The target was ribosome maturation factor RimM from Paracholeplasma.

Target sequence: MSYEIGRMINTHGIRGEVKVKTDSDFDRFVVGKTVYLFDKEEKREFTIKAVRKFNQGLIIKFQGIDDINDIEYLKGSLIYTDEKPVLKEDEYHYKDLIGLNVYNKNNELIGIVNDVMDVPQGHLLQVKTSEKMVLIPFVSAFIKEINDQSIKIEEIEGLL

Starting minibinder: GFMDKNGKILTPEEAFIAAVFILNEAIEKDPALLERAKKMGPEEYLEMPRRQMVAKGYTYLPQ

The two are predicted to dock like this:
Amino acid sequence: MSYEIGRMINTHGIRGEVKVKTDSDFDRFVVGKTVYLFDKEEKREFTIKAVRKFNQGLIIKFQGIDDINDIEYLKGSLIYTDEKPVLKEDEYHYKDLIGLNVYNKNNELIGIVNDVMDVPQGHLLQVKTSEKMVLIPFVSAFIKEINDQSIKIEEIEGLL
Amino acid sequence: GFMDKNGKILTPEEAFIAAVFILNEAIEKDPALLERAKKMGPEEYLEMPRRQMVAKGYTYLPQ
């Protein structure tokens, strides 16, 4: 099963490094791991030798790729892995939380996630309740369960 | 970070939770605050709670 994890948007320099765009919250590009791109229908596998941040994306070096001519033909291609996404209780693709129903531990509907805000300290859920907008810190003290349709929270007196 | 009135240094998570409580209180009193803060950026979201935490007796401990 292949999972799309990014896109090679351009080369970087002449030594075979590549610029990669990926969703910002998960590091699926790990030194020693194998990824693959397609040259049309032909699968091309690459092992990651180095990863560094650059602006809003990544610069990646592949093992054995030391010349721009060995990688340039894959410009614009999607990058895949066979590794399933590891979703821990505190690791989520935050944009997918927007629109989820929010329930308390008694399974009572509190509201709907209207937005997810990225602040230096972490993430905040903006939840639209029947009466007001409430910010809830996305931390294990409050967030008890998450699935593809709902979030269960610990209700805190004075916050809701 | 922050230190409470008893000299306990808050963990980053505890300070974050406290700041968010203060921010929600401010938004309840002035609902337009959230929209203004979103236009100014994420640092603006929490600048006022930092000042309010100090006003409530927390001690700010810069790094």

Nothing here was measured; every structure and outcome came from a prediction model.

## Variant 1: L23F

Binder Leu23, in helix 1, lay against target Leu135. For predicted binding, L23F was inconsequential, and the starting design remained the incumbent. Phenylalanine met the same leucine, so its extra bulk apparently added nothing.

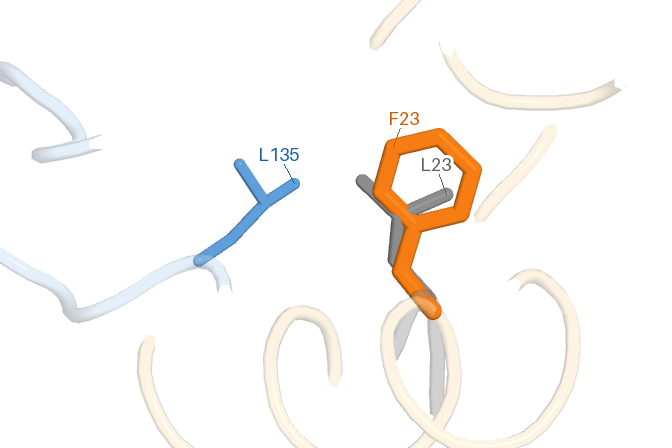
L23F beside target Leu135, with the old side chain in gray, the new one in orange and target residues in blue. These views use one predicted model apiece and draw its polar contacts as dashes; only those that persist from model to model count as bonds in the text.

## Variant 2: F16Y

Binder Phe16, in helix 1, sat among target Val119, Gln121, Gly122, Leu124, Pro137 and Val139. As far as modelled binding went, F16Y was neutral and was not kept. Tyrosine retained most contacts and hydrogen-bonded to the target's His123 backbone, while binder Ile17 lost Val139. These small changes may have cancelled out.

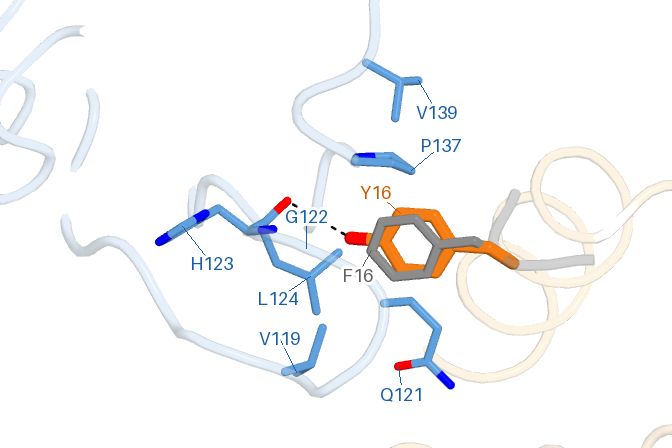
F16Y among target Val119, His123, Leu124, Pro137 and Val139.

## Variant 3: F16M

This mutation replaced the same ring, on its largely nonpolar patch, with a flexible thioether. The computed outcome was a loss of binding. Methionine fell short of target Val139, as did binder Glu13 and Ile17, and binder Glu28 lost its salt bridge to target Lys132. A broad ring probably helped seat the whole helix.

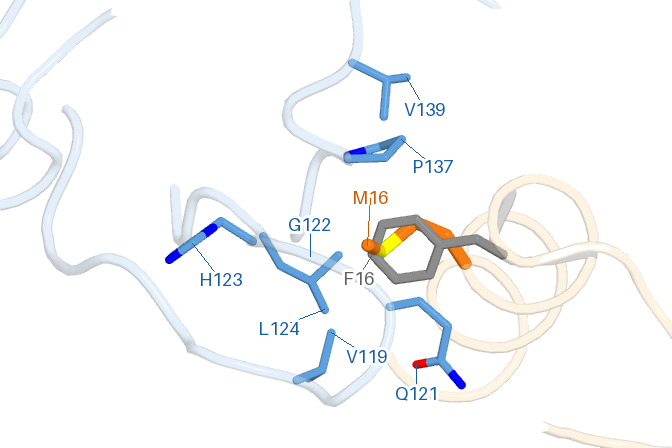
F16M among target Val119, Leu124, Pro137 and Val139.

## Variant 4: E13D

Binder Glu13, in helix 1, touched target Val139. E13D left predicted affinity as it was and was not adopted. The shorter acid still reached the valine, suggesting that the extra methylene was dispensable.

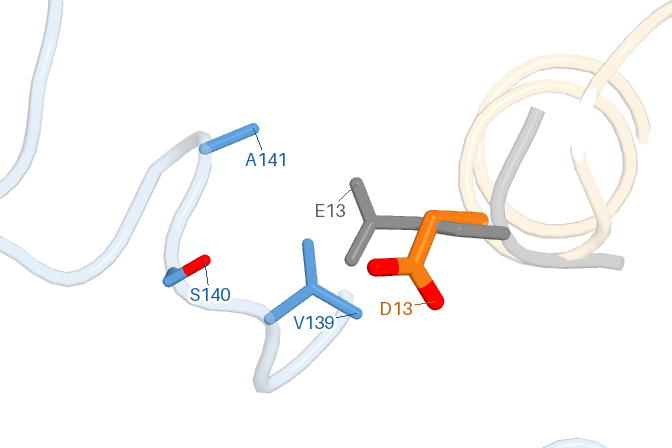
E13D near target Val139, Ser140 and Ala141.

## Variant 5: E13D+N24Q

E13D returned alongside a mutation of binder Asn24, a helix 1 residue that hydrogen-bonded to the target's Leu135 backbone and touched Leu135 and Leu159. The pair was predicted to harm binding.

Asp13 kept target Val139. Gln24 bonded to the target backbone at Met133 and Leu135 but no longer nestled against either leucine, and binder Ile27 lost Leu135. Since E13D alone was neutral, N24Q was the likely cause, perhaps because the longer amide loosened the fit.

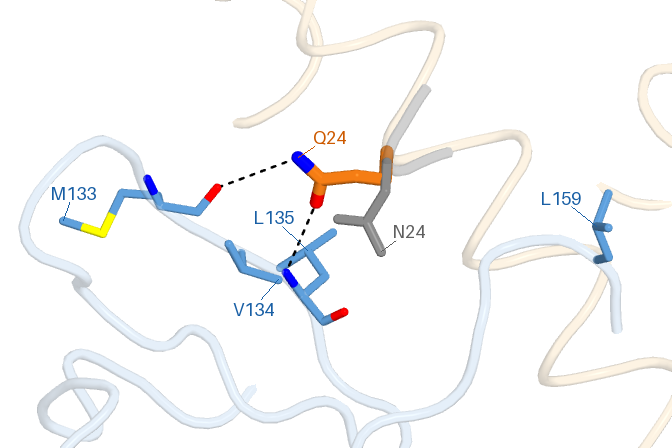
N24Q beside target Met133, Val134, Leu135 and Leu159.

## Variant 6: Y45W

Binder Tyr45, in helix 3, contacted only target Val119. As far as predicted binding went, Y45W was highly beneficial, and this variant became the incumbent. Tryptophan spread across target Met117, Val119, Pro120 and Leu124, and its backbone hydrogen-bonded to Gln121. The larger indole probably buried hydrophobic surface that tyrosine had left uncovered.

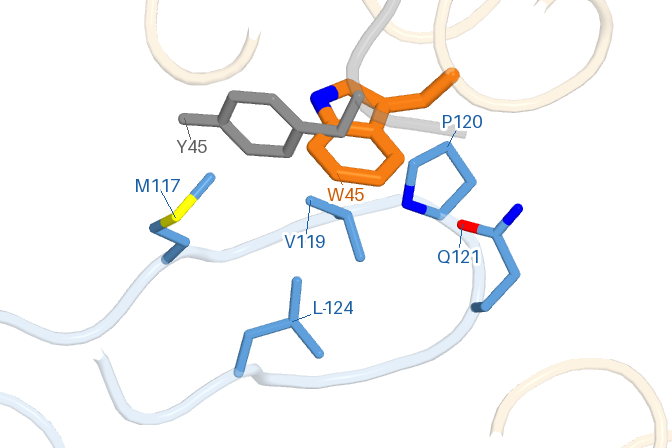
Y45W with target Met117, Val119, Pro120, Gln121 and Leu124, the old binder overlaid on the new pose.

## Variant 7: F21K

Binder Phe21, in helix 1, rested against target Phe142, Ile156 and Leu159. The outcome of F21K was no real change in modelled binding, and the incumbent stood. Lysine ran along target Gly158 and Leu159 and hydrogen-bonded to the Glu157 backbone, plausibly compensating for the missing ring.

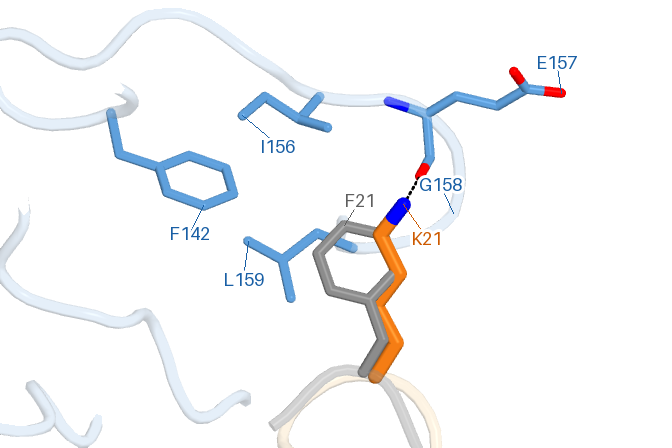
F21K near target Phe142, Ile156, Glu157 and Leu159.

## Variant 8: L34P

Binder Leu34, in helix 2, met target Met133 and Leu135. L34P weakened predicted affinity. Proline gave up both and merely grazed target Gln126; elsewhere, binder Lys38 gained contact with target Asp115 and binder Phe21 lost target Ile156. Lost hydrophobic contact and proline's tendency to disrupt helices could both have contributed.

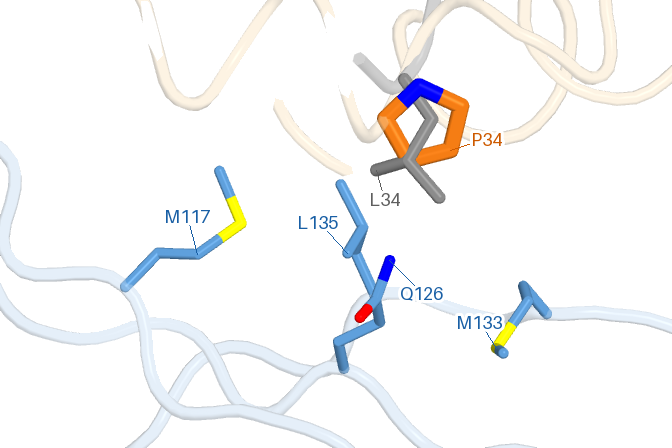
L34P near target Met117, Gln126, Met133 and Leu135.

## Variant 9: F16M+A37H

Methionine again replaced the binder's Phe16 ring, while histidine replaced helix 2's Ala37, which skimmed target Met117. For computed binding, the combination was very harmful. Met16 held only target Gln121, Leu124 and Pro137, binder Val20 lost Leu124, and His37 remained marginal. Removing the ring probably hurt again, though histidine's share could not be separated.

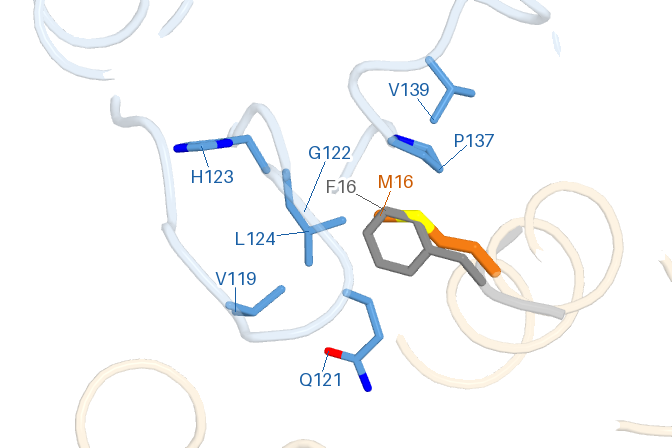
F16M among target Val119, Gln121, Leu124, Pro137 and Val139.

## Variant 10: F21Y

This mutation added a hydroxyl to binder Phe21, which adjoined target Phe142, Ile156 and Leu159. In terms of predicted binding, F21Y was neutral and was not retained. Tyrosine kept only Leu159. Taken with F21K, this suggested that position 21 did not need its other original contacts.

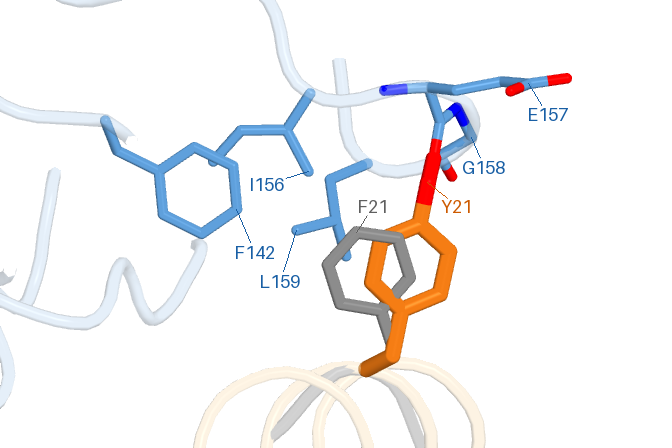
F21Y near target Phe142, Ile156 and Leu159.

## Variant 11: N24M+P42S

Binder Asn24 bonded to the target's Leu135 backbone, while Pro42, in helix 3, only brushed target Pro120. The modelled outcome of N24M+P42S was a large loss of binding.

Met24 touched target Val134 and Leu135 without the hydrogen bond, and binder Leu23 and Ile27 both lost Leu135. Ser42 stayed peripheral. Leaving a target backbone group without its polar partner was the likelier cause, although neither mutation was tested alone.

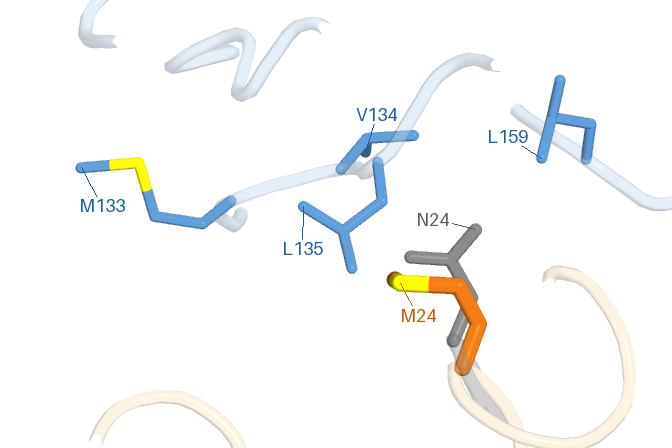
N24M beside target Met133, Val134, Leu135 and Leu159.

## Variant 12: F16H+V20M

Binder Phe16 spanned the patch between target Val119 and Val139; one helical turn along, Val20 met target Leu124, Leu135 and Pro137. Mutating both weakened expected affinity. His16 kept only Gln121 and Pro137, while Met20 and binder Leu23 lost Leu135. A smaller, more polar ring probably suited the patch poorly, but methionine may have shared the blame.

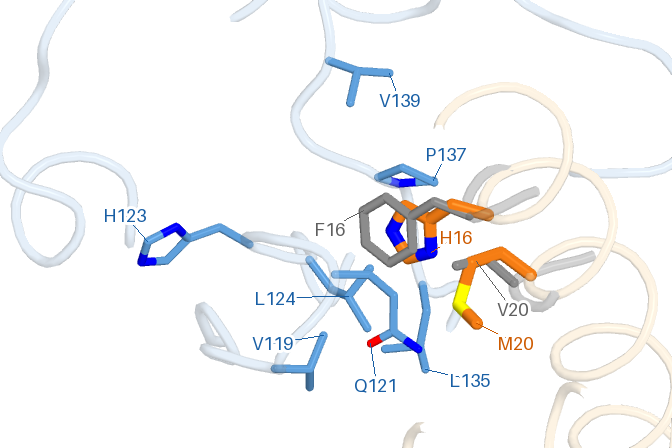
F16H+V20M with target Gln121, Leu124, Leu135 and Pro137.

## Variant 13: F16A+E28S

This variant shortened both the binder's broadly engaged Phe16 and helix 1's Glu28, the salt-bridge partner of target Lys132. For predicted binding, it was very harmful. Ala16 scarcely reached target Gln121, Ser28 had no lasting contact, and binder Glu13 lost target Val139. The vacated hydrophobic patch probably mattered most, with a possible further cost from the broken salt bridge.

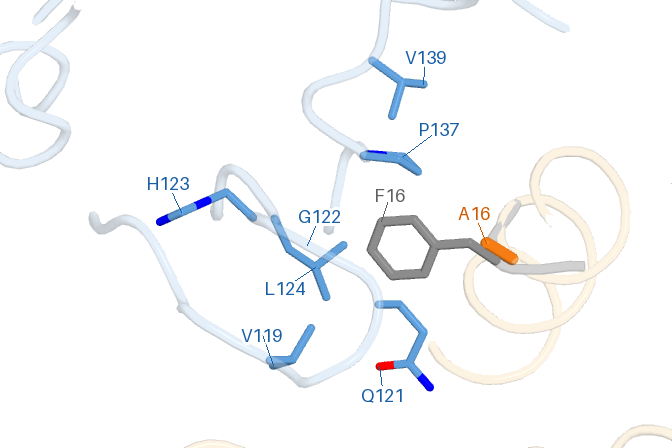
F16A among target Val119, Gln121, Leu124, Pro137 and Val139.

## Variant 14: I17Y+N24H

In binder helix 1, Ile17 touched target Val139 and Phe142, and Asn24 engaged target Leu135 and Leu159. As far as modelled binding went, I17Y+N24H was strongly detrimental.

Tyr17 traded Val139 for target Ile156. His24 preserved asparagine's contacts, including the backbone hydrogen bond, and added target Val134. However, binder Leu23 and Ile27 lost Leu135, and binder Lys38 lost its salt bridge to target Asp115. Either bulkier residue might have unseated these neighbors.

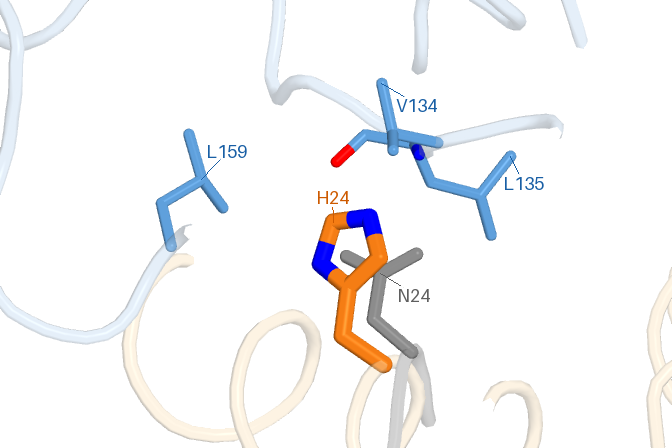
N24H beside target Val134, Leu135 and Leu159.

## Variant 15: F16W+P49E

Binder Phe16 occupied the patch around target Leu124 and Pro137, while Pro49, in helix 3, made glancing contact with target Gln121. The outcome of F16W+P49E was a predicted gain in binding, and both mutations joined Y45W in the incumbent.

Trp16 kept all of phenylalanine's partners and added target His123. Glu49 hydrogen-bonded to Gln121, and binder Trp45 now bonded to that glutamine through its side chain instead of its backbone. Wider aromatic coverage, the new polar contacts or both could have explained the gain.

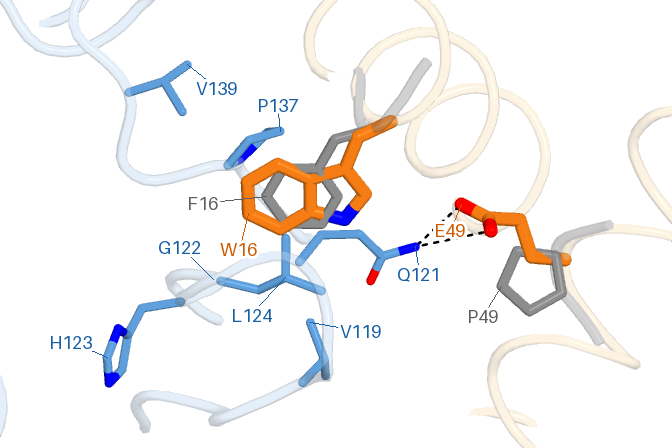
F16W+P49E with target Gln121, His123, Leu124 and Pro137.

## Variant 16: E28A+Q52F

Binder Glu28 paired with target Lys132, whereas Gln52, in helix 3, had no consistent target partner. E28A+Q52F left computed affinity essentially unchanged, and the incumbent stood. Neither new residue engaged the target, though binder Asn24 picked up target Val134. The salt bridge seemed expendable, as those exposed to water often are.

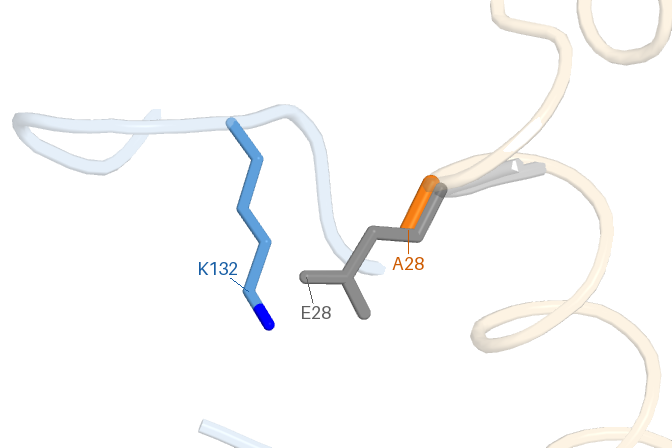
E28A near target Lys132.

## Variant 17: E13D+L46A

Binder Glu13 touched target Val139, and Leu46, in helix 3, leaned on target Pro120. For predicted binding, shortening both was harmful. Neither replacement maintained a target contact. E13D's earlier neutrality pointed toward the lost leucine, but aspartate had still reached Val139 in that background, so the attribution remained uncertain.

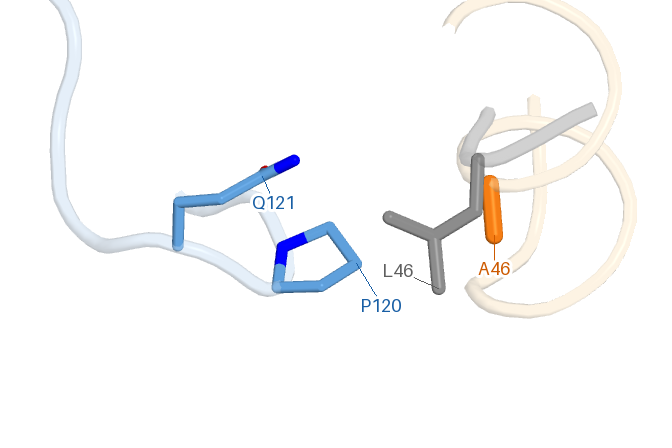
L46A near target Pro120 and Gln121.

## Final design

The best design was variant 15, carrying F16W+Y45W+P49E. It was predicted to bind far better than the start, with a confidently modelled interface.

Final sequence: GFMDKNGKILTPEEAWIAAVFILNEAIEKDPALLERAKKMGPEEWLEMERRQMVAKGYTYLPQ

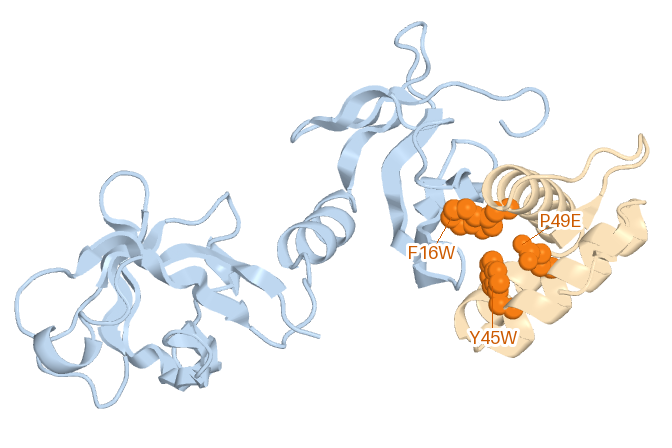
The final complex, with the target in pale blue, the binder in pale orange and the F16W+Y45W+P49E side chains as orange spheres.

## What the predictions favored

The predictions favored large aromatics at binder positions 16 and 45. Tryptophan at 45, covering target Met117, Val119, Pro120 and Leu124, gave the only gain traceable to a single mutation. Position 16 accepted phenylalanine or tyrosine, and did best as tryptophan accompanied by binder Glu49, which bonded to target Gln121.

Around target Leu135, the models preferred a compact hydrogen-bonding asparagine at binder position 24, surrounded by hydrophobic residues at 20, 23, 27 and 34. Binder Leu46 also appeared worth keeping. Position 21 tolerated lysine or tyrosine, and the salt bridge from position 28 looked optional.

The changes to avoid, judged partly from paired mutations, were smaller or nonaromatic residues at 16, bulkier ones at 24, and proline at 34. An added hydrogen bond did not by itself raise predicted affinity when nearby hydrophobic contact was lost.